The target is an HTH araC/xylS-type domain-containing protein from an Alteromonas bacterium: MARPKRFNTAQDFELQLSRIIEGLIDYHSRLPELERKDIQVAQIAEKLGVSINTLRRWCQEFSGVSAREFLAIYRVEKAKLLLKSGFKSSDVAHQLAFTEHKTFSALFKRHAHKTPSNFANYLFSAETSFLLSTRNYKAIKCLE

The starting binder is a 112-residue nanobody: EVQLVESGGGLVQAGGSLRLSCVASGITIENLVLAWYRQPPGNERDWVATIYGHMTSYADSVKGRFTVSRDNAKNTLYLQMNSLEPEDTATYYCWDADNDIWGQGTLVTVSS

The predicted pose of the binder on its target:
């Protein structure tokens, strides 16, 4: 008797992983300051109902990046959207469940090739209305 | 299929109020970056407001008069518009920034 696959495509896996990450971001960002901790890969595995080793194998098979890296990319892309809407870098870091702003800034710079401040300043300089248009949001989203 | 459907537009006199709704189907809105834009007749779309989690941001032209909110249980985004001015006349669109999905728009006309 054949069992259905847990995931049929990379897209199915990445969608489910993103939903779990969204839930963890929401949970951790609402915690009191003294209770805040960074999101752990073990929590992602737990929400999927699998071991860390299984999650590692699935990430390799379906996404080609580690769960840690997928989380980083997800949070940076969300941060880009929020910075384009004029939110302060510190508020963005807090909302995306970073425990320290410097950790957020370093991760953002690694993936976006600009600091959060430089990215936000670029968007609000000579082309703010153009960069906030629907075409600019679409172009930035596709940079993954 | 993911859809966003705006409603609540209409004709209102200056100084009046309207509440726009944007009902989502096929997607859960709770953790999305959601925005309102407006397109005045013969002009480009202008950003109005954005909401994510508990954070909101507004264009200077609407601060203090407009409030964006969401009801996650109803999967609905709202724009409460108070102290309306003729310059607020536009088609209003909701936007899911995460997935680049737009509603069809709802027309607001503010008469002087």
């Amino acid at each position: 008797m054949a069992r259905p696959k847990r995931f049929n495509t990379a897209q199915d896996f990445e969608l489910q992983l993103s939903r779990i990450i969204e839930g963890l971001i929401d949970y951790h960002s609402r915690l009191p300051e003294l209770e805040r901790k960074d999101i752990q890969v073990a929590q992602i595995a737990e929400k999927l109902g699998v071991s860390i080793n299984t999650l590692r194998r699935w990430c390799q098979e379906f996404s080609g990046v580690s769960a840690r890296e997928f989380l980083a990319i997800y949070r940076v892309e969300k941060a880009k959207l929020l910075l384009k809407s004029g939110f302060k870098s510190s508020d963005v870091a807090h909302q995306l469940a970073f425990t320290e702003h410097k950790t957020f800034s370093a991760l953002f710079k690694r993936h976006a090739h600009k600091t959060p401040s430089n990215f936000a300043n670029y968007l609000f300089s000579a082309e703010t209305s153009f960069l906030l248009s629907t075409r600019n949001y679409k172009a930035i989203k596709c940079l993954e | 299929e993911v859809q966003l459907v705006e409603s609540g537009g209409g004709l209102v006199q200056a100084g009046g109020s309207l509440r726009l709704s944007c009902v989502a189907s096929g997607i859960t809105i709770e953790n999305l970056v959601l925005a309102w834009y407006r397109q005045p007749p013969g002009n480009e779309r202008d950003w109005v407001a954005t909401i994510y989690g508990h954070m909101t941001s507004y264009a200077d032209s609407v601060k203090g008069r407009f409030t964006v909110s969401r009801d996650n249980a109803k999967n609905t985004l709202y724009l409460q518009m108070n102290s309306l001015e003729p310059e607020d006349t536009a088609t209003y669109y909701c936007w899911d920034a995460d997935n680049d999905i737009w509603g069809q728009g709802t027309l607001v006309t503010v008469s002087s």

The site is mostly helical, with a hydrophobic patch (target Leu81, Leu82, Phe87 and Leu96) bordered by charged Glu22, Asp26, Arg30 and Lys78. The nanobody meets it with all three binding loops, CDR1 to CDR3. Numbering runs sequentially along each chain, without an antibody scheme.

All structures and binding effects here are computed; none were measured. Each variant is built on the baseline, the best design so far.

## V33E

Versus the starting baseline, the V33E variant is predicted to be a far weaker binder. Val33 in CDR1 rests against target Leu81 and Leu82, and glutamate there yields no reliable pose. Burying a charge against leucines is probably too costly.

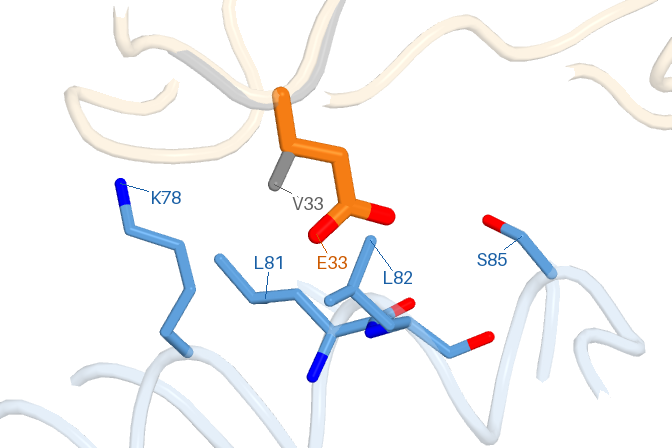
V33E laid onto the earlier pose, with the old side chain gray, the new one orange, and target Lys78, Leu81, Leu82 and Ser85 blue. The close-ups each come from a single predicted structure, whose polar contacts are dashed; some don't hold up in repeat predictions, and the text doesn't count them.

## N31K/T56F/D98I/N99Q

The N31K/T56F/D98I/N99Q swaps severely compromise predicted affinity, and the binder cannot be placed with confidence. Losing the salt bridge from CDR3's Asp98 to target Lys78 is a plausible cause, though the other swaps may contribute.

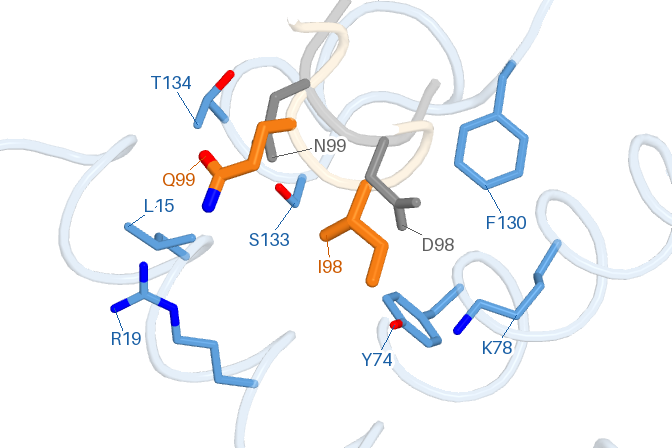
D98I and N99Q, with target residues including Arg19, Tyr74 and Lys78.

## N31F/H54E/T56K

Modelling N31F/H54E/T56K suggests better binding, and it becomes the baseline. In CDR1, Phe31 keeps the backbone hydrogen bond to target Lys78 and extends its packing from Glu22 to Asp26. In CDR2, Glu54 turns a hydrogen bond with target Arg30 into a salt bridge, while position 56 still only grazes target Phe87. Broader packing and charge pairing may both help.

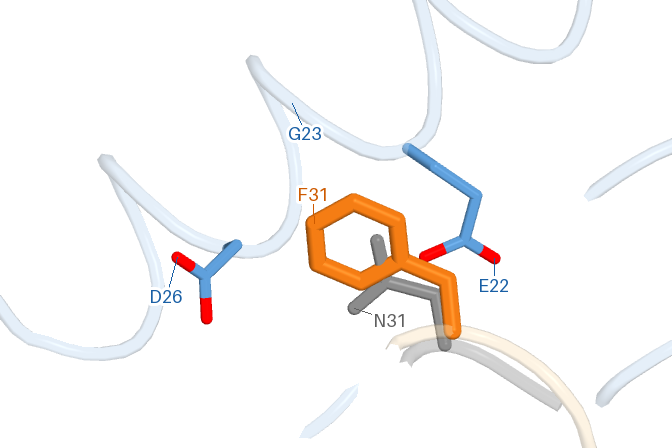
N31F beside target Glu22, Gly23 and Asp26.

## V33Y/E54F/D98I

Against the new baseline, V33Y/E54F/D98I is expected to bind far more weakly. No dependable pose emerges. The binder gives up its salt bridges to target Arg30 and Lys78, and tyrosine may be too bulky for valine's place against the target leucines.

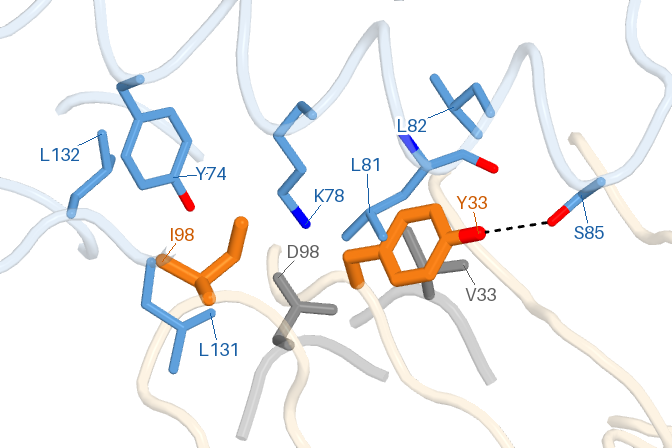
V33Y and D98I, with target residues including Lys78, Leu81 and Leu82.

## M55A/A97Y/D100W

The M55A/A97Y/D100W swaps lower predicted affinity. Met55 in CDR2 spans target Leu82, Phe87, Asp91 and Gln95, whereas alanine reaches only Phe87 and Gln95. CDR3's Tyr97 adds packing against target Ser85, but Trp100 finds no steady partner. The binder shifts, and the added bulk apparently fails to make up for the lost contacts.

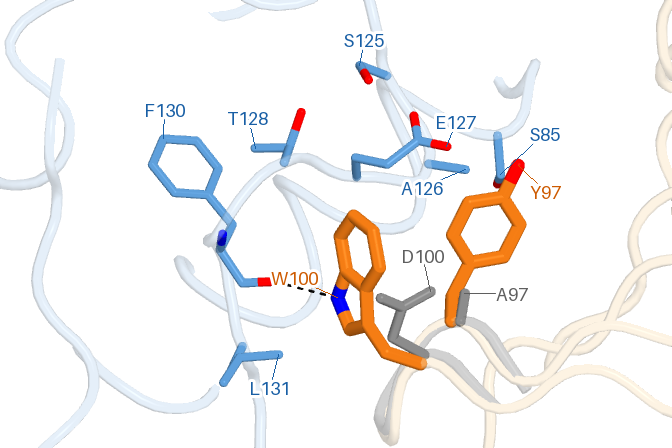
A97Y and D100W, with the old binder laid onto the new pose and target residues including Ser85 and Phe130.

## L32H

Modelling L32H suggests essentially unchanged binding, so the baseline keeps leucine. Either side chain at this CDR1 position only brushes target Lys78, which may explain the tolerance even though the pose moves.

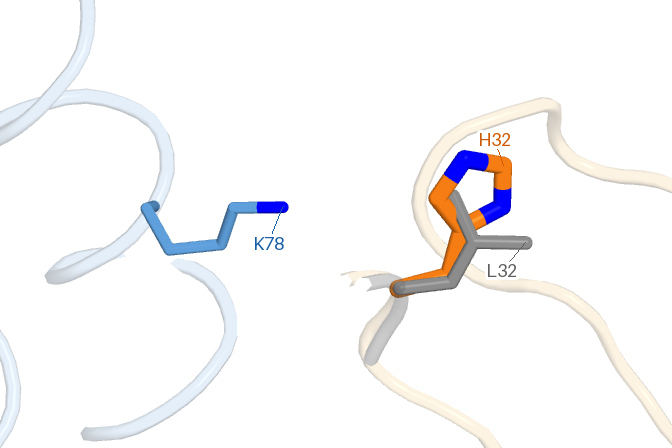
L32H beside target Lys78.

## Y52F/M55W/S57L

Versus the baseline, Y52F/M55W/S57L is predicted to be the weaker binder. In a shifted pose, all three CDR2 positions lose something. Phe52 lacks the hydroxyl that bonded to target Glu22, Trp55 leaves target Leu82 and Asp91 while picking up His94, and Leu57 cannot hydrogen-bond to the target's Ser85 backbone.

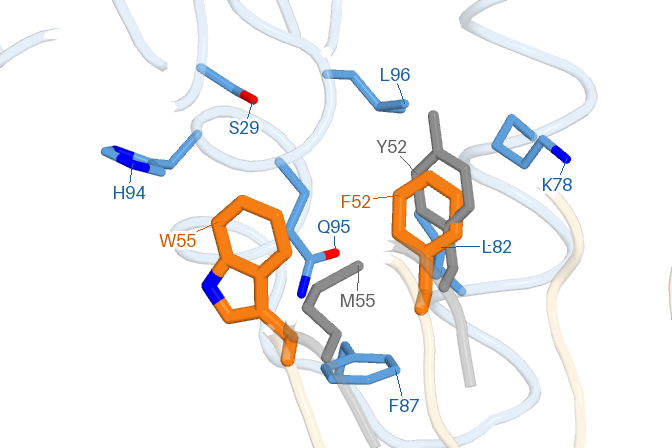
Y52F and M55W, with target residues including Leu82, Phe87, His94 and Gln95.

## F31Y/V33I/Y52L/D98S

The F31Y/V33I/Y52L/D98S swaps sharply reduce computed affinity. The binder moves, with Ile33 retaining valine's contacts, but target Lys78 loses its salt bridge from binder position 98, its backbone hydrogen bond from 31 and its packing from 52. Leu52 holds only target Leu82. Loosening the grip around that lysine likely matters.

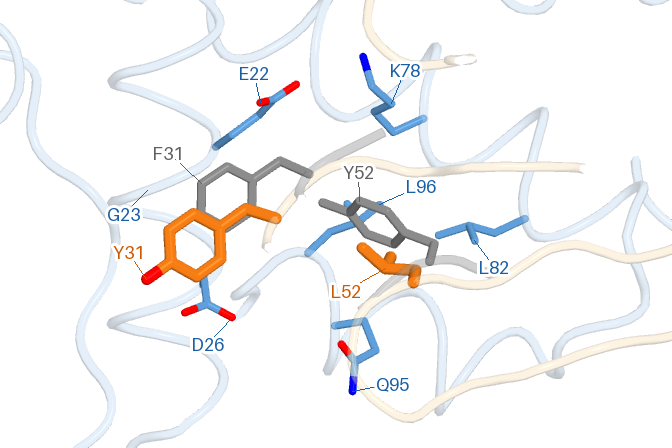
Y52L and F31Y, with target residues including Glu22, Lys78 and Leu82.

## V33M/W95M/N99W

Modelling V33M/W95M/N99W suggests much poorer binding. In CDR3, Trp99 takes over the contact with target Tyr137 that Trp95 had made. Meanwhile, Met33 loses touch with target Lys78, binder Phe31 loses its backbone bond to that lysine, and binder Met55 leaves target Leu82. The larger side chains may push the loops out of place.

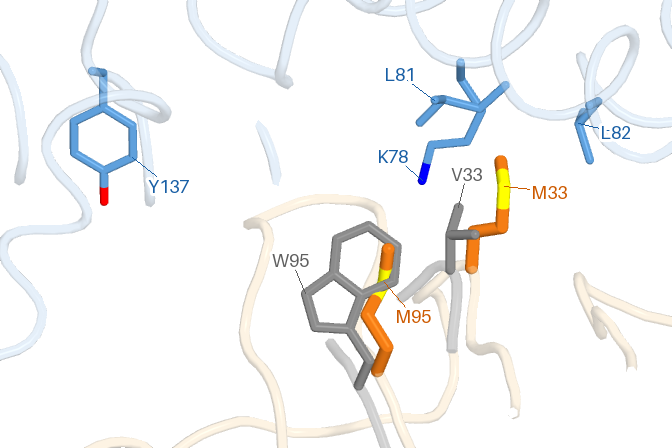
V33M and W95M with target Lys78, Leu81, Leu82 and Tyr137.

## S57Y

Compared with the baseline, S57Y is expected to be a far weaker binder. The tyrosine lies against target Ser85, Gly86 and Phe87 but loses serine's hydrogen bond to the Ser85 backbone. Binder Thr50 also loses its bond to Ser85. Packing alone seems a poor substitute for polar contact here.

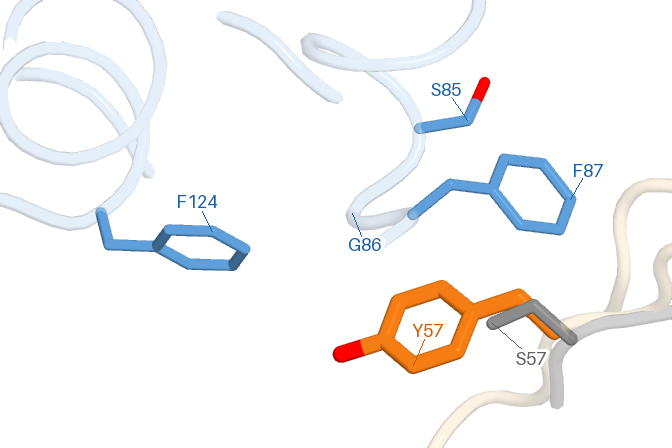
S57Y with target Ser85, Gly86, Phe87 and Phe124.

## V33A/M55P/S57D

The V33A/M55P/S57D swaps badly compromise predicted affinity, leaving no trustworthy pose. Alanine and proline offer less reach into the hydrophobic patch, and proline may also distort CDR2, but their effects cannot be separated from the aspartate's.

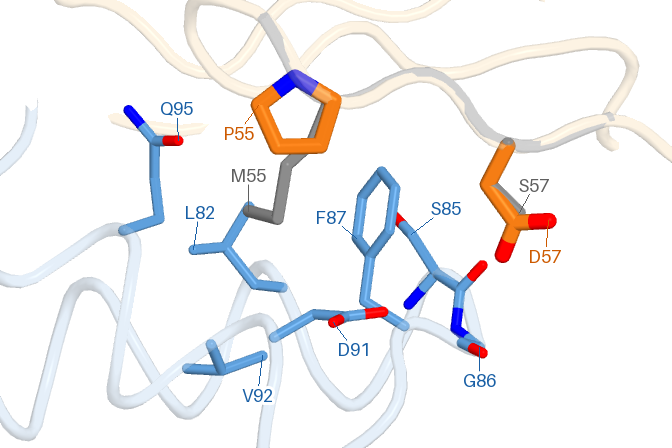
M55P and S57D laid onto the earlier pose, with target residues including Leu82, Ser85, Phe87 and Asp91.

## S57R

Modelling S57R suggests stronger binding, and the swap joins the baseline. Arginine hydrogen-bonds to the backbone of target Ser85 and Gly86 while lying against Gly86 and Phe87. Binder Thr50 loses its bond to Ser85, just as it did with tyrosine, so the difference probably lies in arginine supplying backbone hydrogen bonds as well as packing.

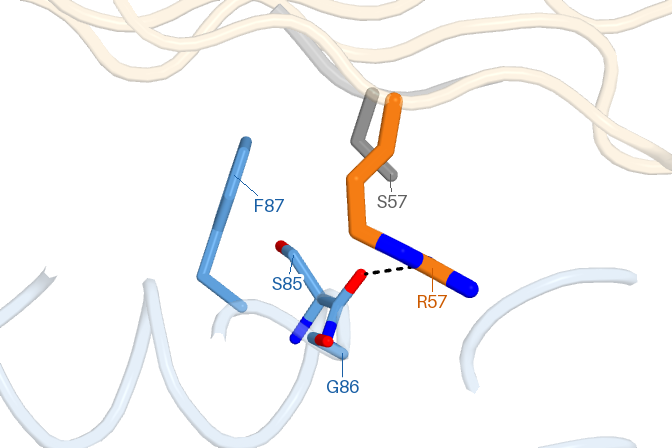
S57R with target Ser85, Gly86 and Phe87.

## F31H/V33T/T50S/E54P

Versus this baseline, F31H/V33T/T50S/E54P is predicted to bind far more weakly. His31 loses contact with target Asp26, and Thr33 with target Leu81. As the pose changes, Ser50 bonds to the target's Ser85 backbone in place of binder Arg57. A more polar CDR1 may pack less well, and Pro54 may constrain CDR2.

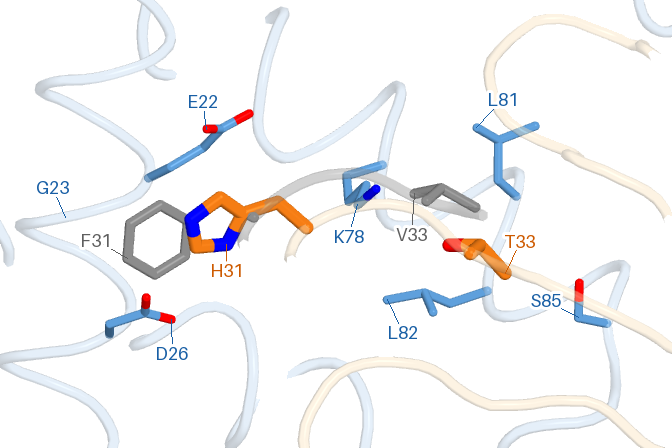
V33T and F31H, with target residues including Glu22, Asp26, Leu81 and Leu82.

## T28S/E54R/D100K

The T28S/E54R/D100K swaps leave predicted affinity about the same and are not kept. Binder Glu54 only skims target Arg30 in the current baseline, so there may be little to lose. Arg54 bonds to the target's Ser29 backbone but sits near positively charged Arg30, effects that may cancel. Neither Ser28 nor Lys100 steadily touches the target.

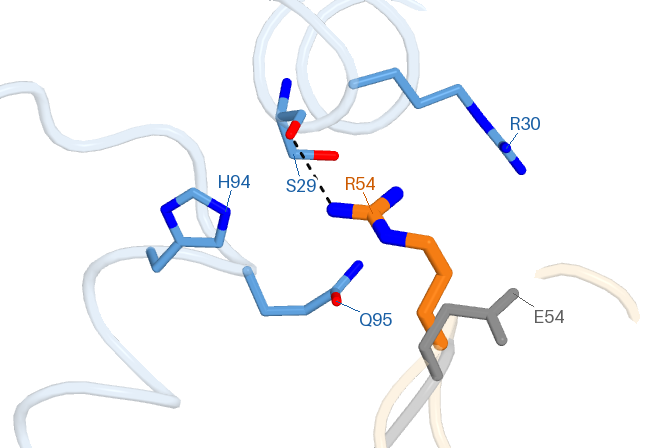
E54R with target Ser29, Arg30, His94 and Gln95.

## G53R

Modelling G53R suggests roughly unchanged binding, so the baseline stays. Glycine in CDR2 hardly reaches the target, while arginine forms a salt bridge with target Asp26 and hydrogen bonds with Ser29 and Gln95. The pose shifts and binder Tyr52 slips off Gln95, but the contacts do not clearly explain the lack of gain.

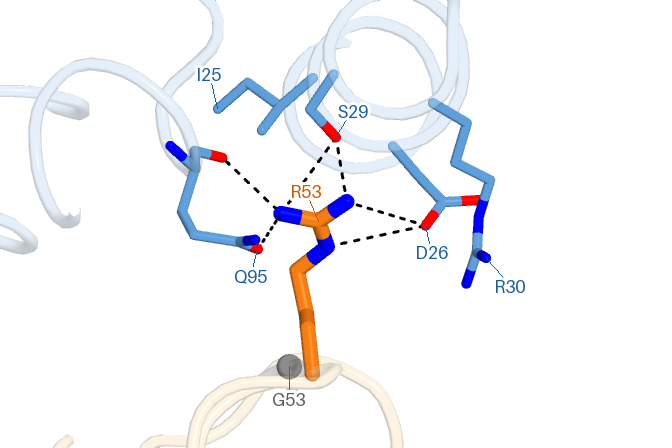
G53R with target Ile25, Asp26, Ser29, Arg30 and Gln95.

## E30I/V33I/Y52F/G53R

Against the baseline, E30I/V33I/Y52F/G53R is predicted to be the stronger binder, and all four swaps are kept. Ile30 makes no steady contact but removes a CDR1 negative charge near target Asp26, with which Arg53 again pairs. Ile33 touches target Lys78 as well as Leu81 and Leu82, while Phe52 retains Lys78 and Leu82. In the shifted pose, binder Phe31 also reaches target Ile25. Since G53R alone was neutral, the gain seems to need at least one of its companions.

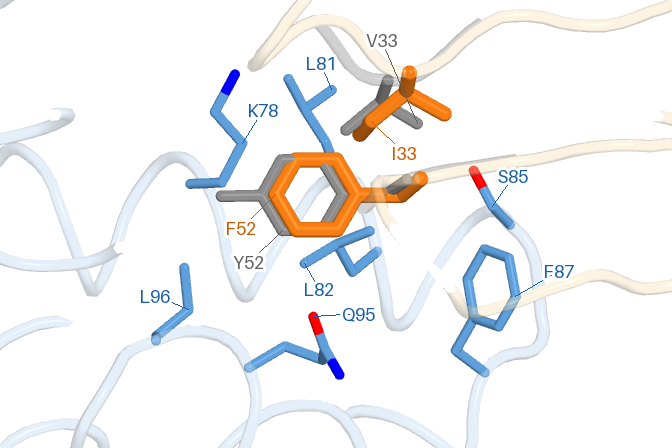
Y52F and V33I, with target residues including Lys78, Leu81 and Leu82.

## F31L/E54Y/W95I/D98Q

The F31L/E54Y/W95I/D98Q swaps greatly reduce predicted affinity. Tyr54 and Gln98 offer hydrogen bonds where the baseline had salt bridges to target Arg30 and Lys78. Leu31 loses target Ile25 and Asp26, and Ile95 loses target Asn136. Lost charge pairing and lost aromatic surface could both contribute.

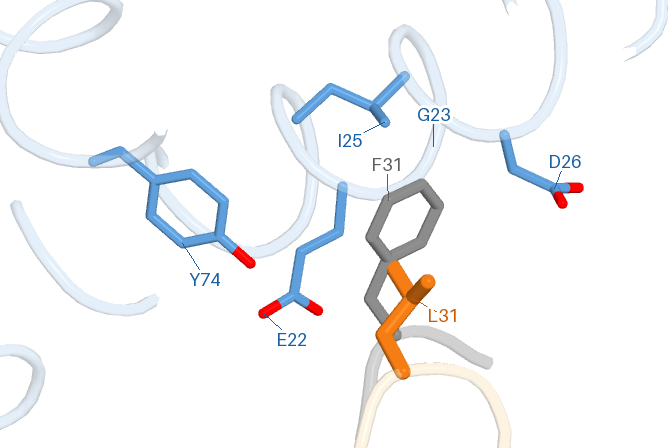
F31L, with target residues including Glu22, Ile25 and Asp26.

## What this target wants

The best design overall carries E30I/N31F/V33I/Y52F/G53R/H54E/T56K/S57R. Its modelled interface is confident, and it is predicted to bind far better than the start.

Its sequence is: EVQLVESGGGLVQAGGSLRLSCVASGITIIFLILAWYRQPPGNERDWVATIFREMKRYADSVKGRFTVSRDNAKNTLYLQMNSLEPEDTATYYCWDADNDIWGQGTLVTVSS

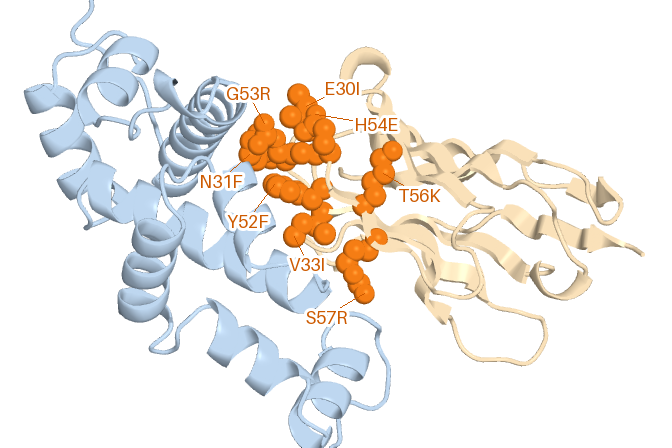
The final complex, with the target pale blue, the binder pale orange, and side chains that differ from the start as orange spheres.

The predictions favor hydrophobic cover for target Leu81, Leu82 and Phe87: valine or isoleucine at binder position 33, an aromatic ring at 52 and methionine at 55. Target Lys78 is best met by a salt bridge from binder Asp98 and a backbone hydrogen bond from binder Phe31, whose ring lies along target Glu22, Ile25 and Asp26.

Around the rim, they favor arginine at binder position 57 to bond with the target backbone at Ser85 and Gly86, the only gain traced to a single swap. Binder Arg53 and Glu54 pair with target Asp26 and Arg30, although Arg53 alone brings no predicted gain and one variant tolerates arginine at 54.

The clearest things to avoid are glutamate at 33 and tyrosine at 57. With less certainty, because the swaps came in groups, the predictions also disfavor removing Asp98 or Trp95, replacing Met55, and putting anything much larger, smaller or more polar than valine at 33.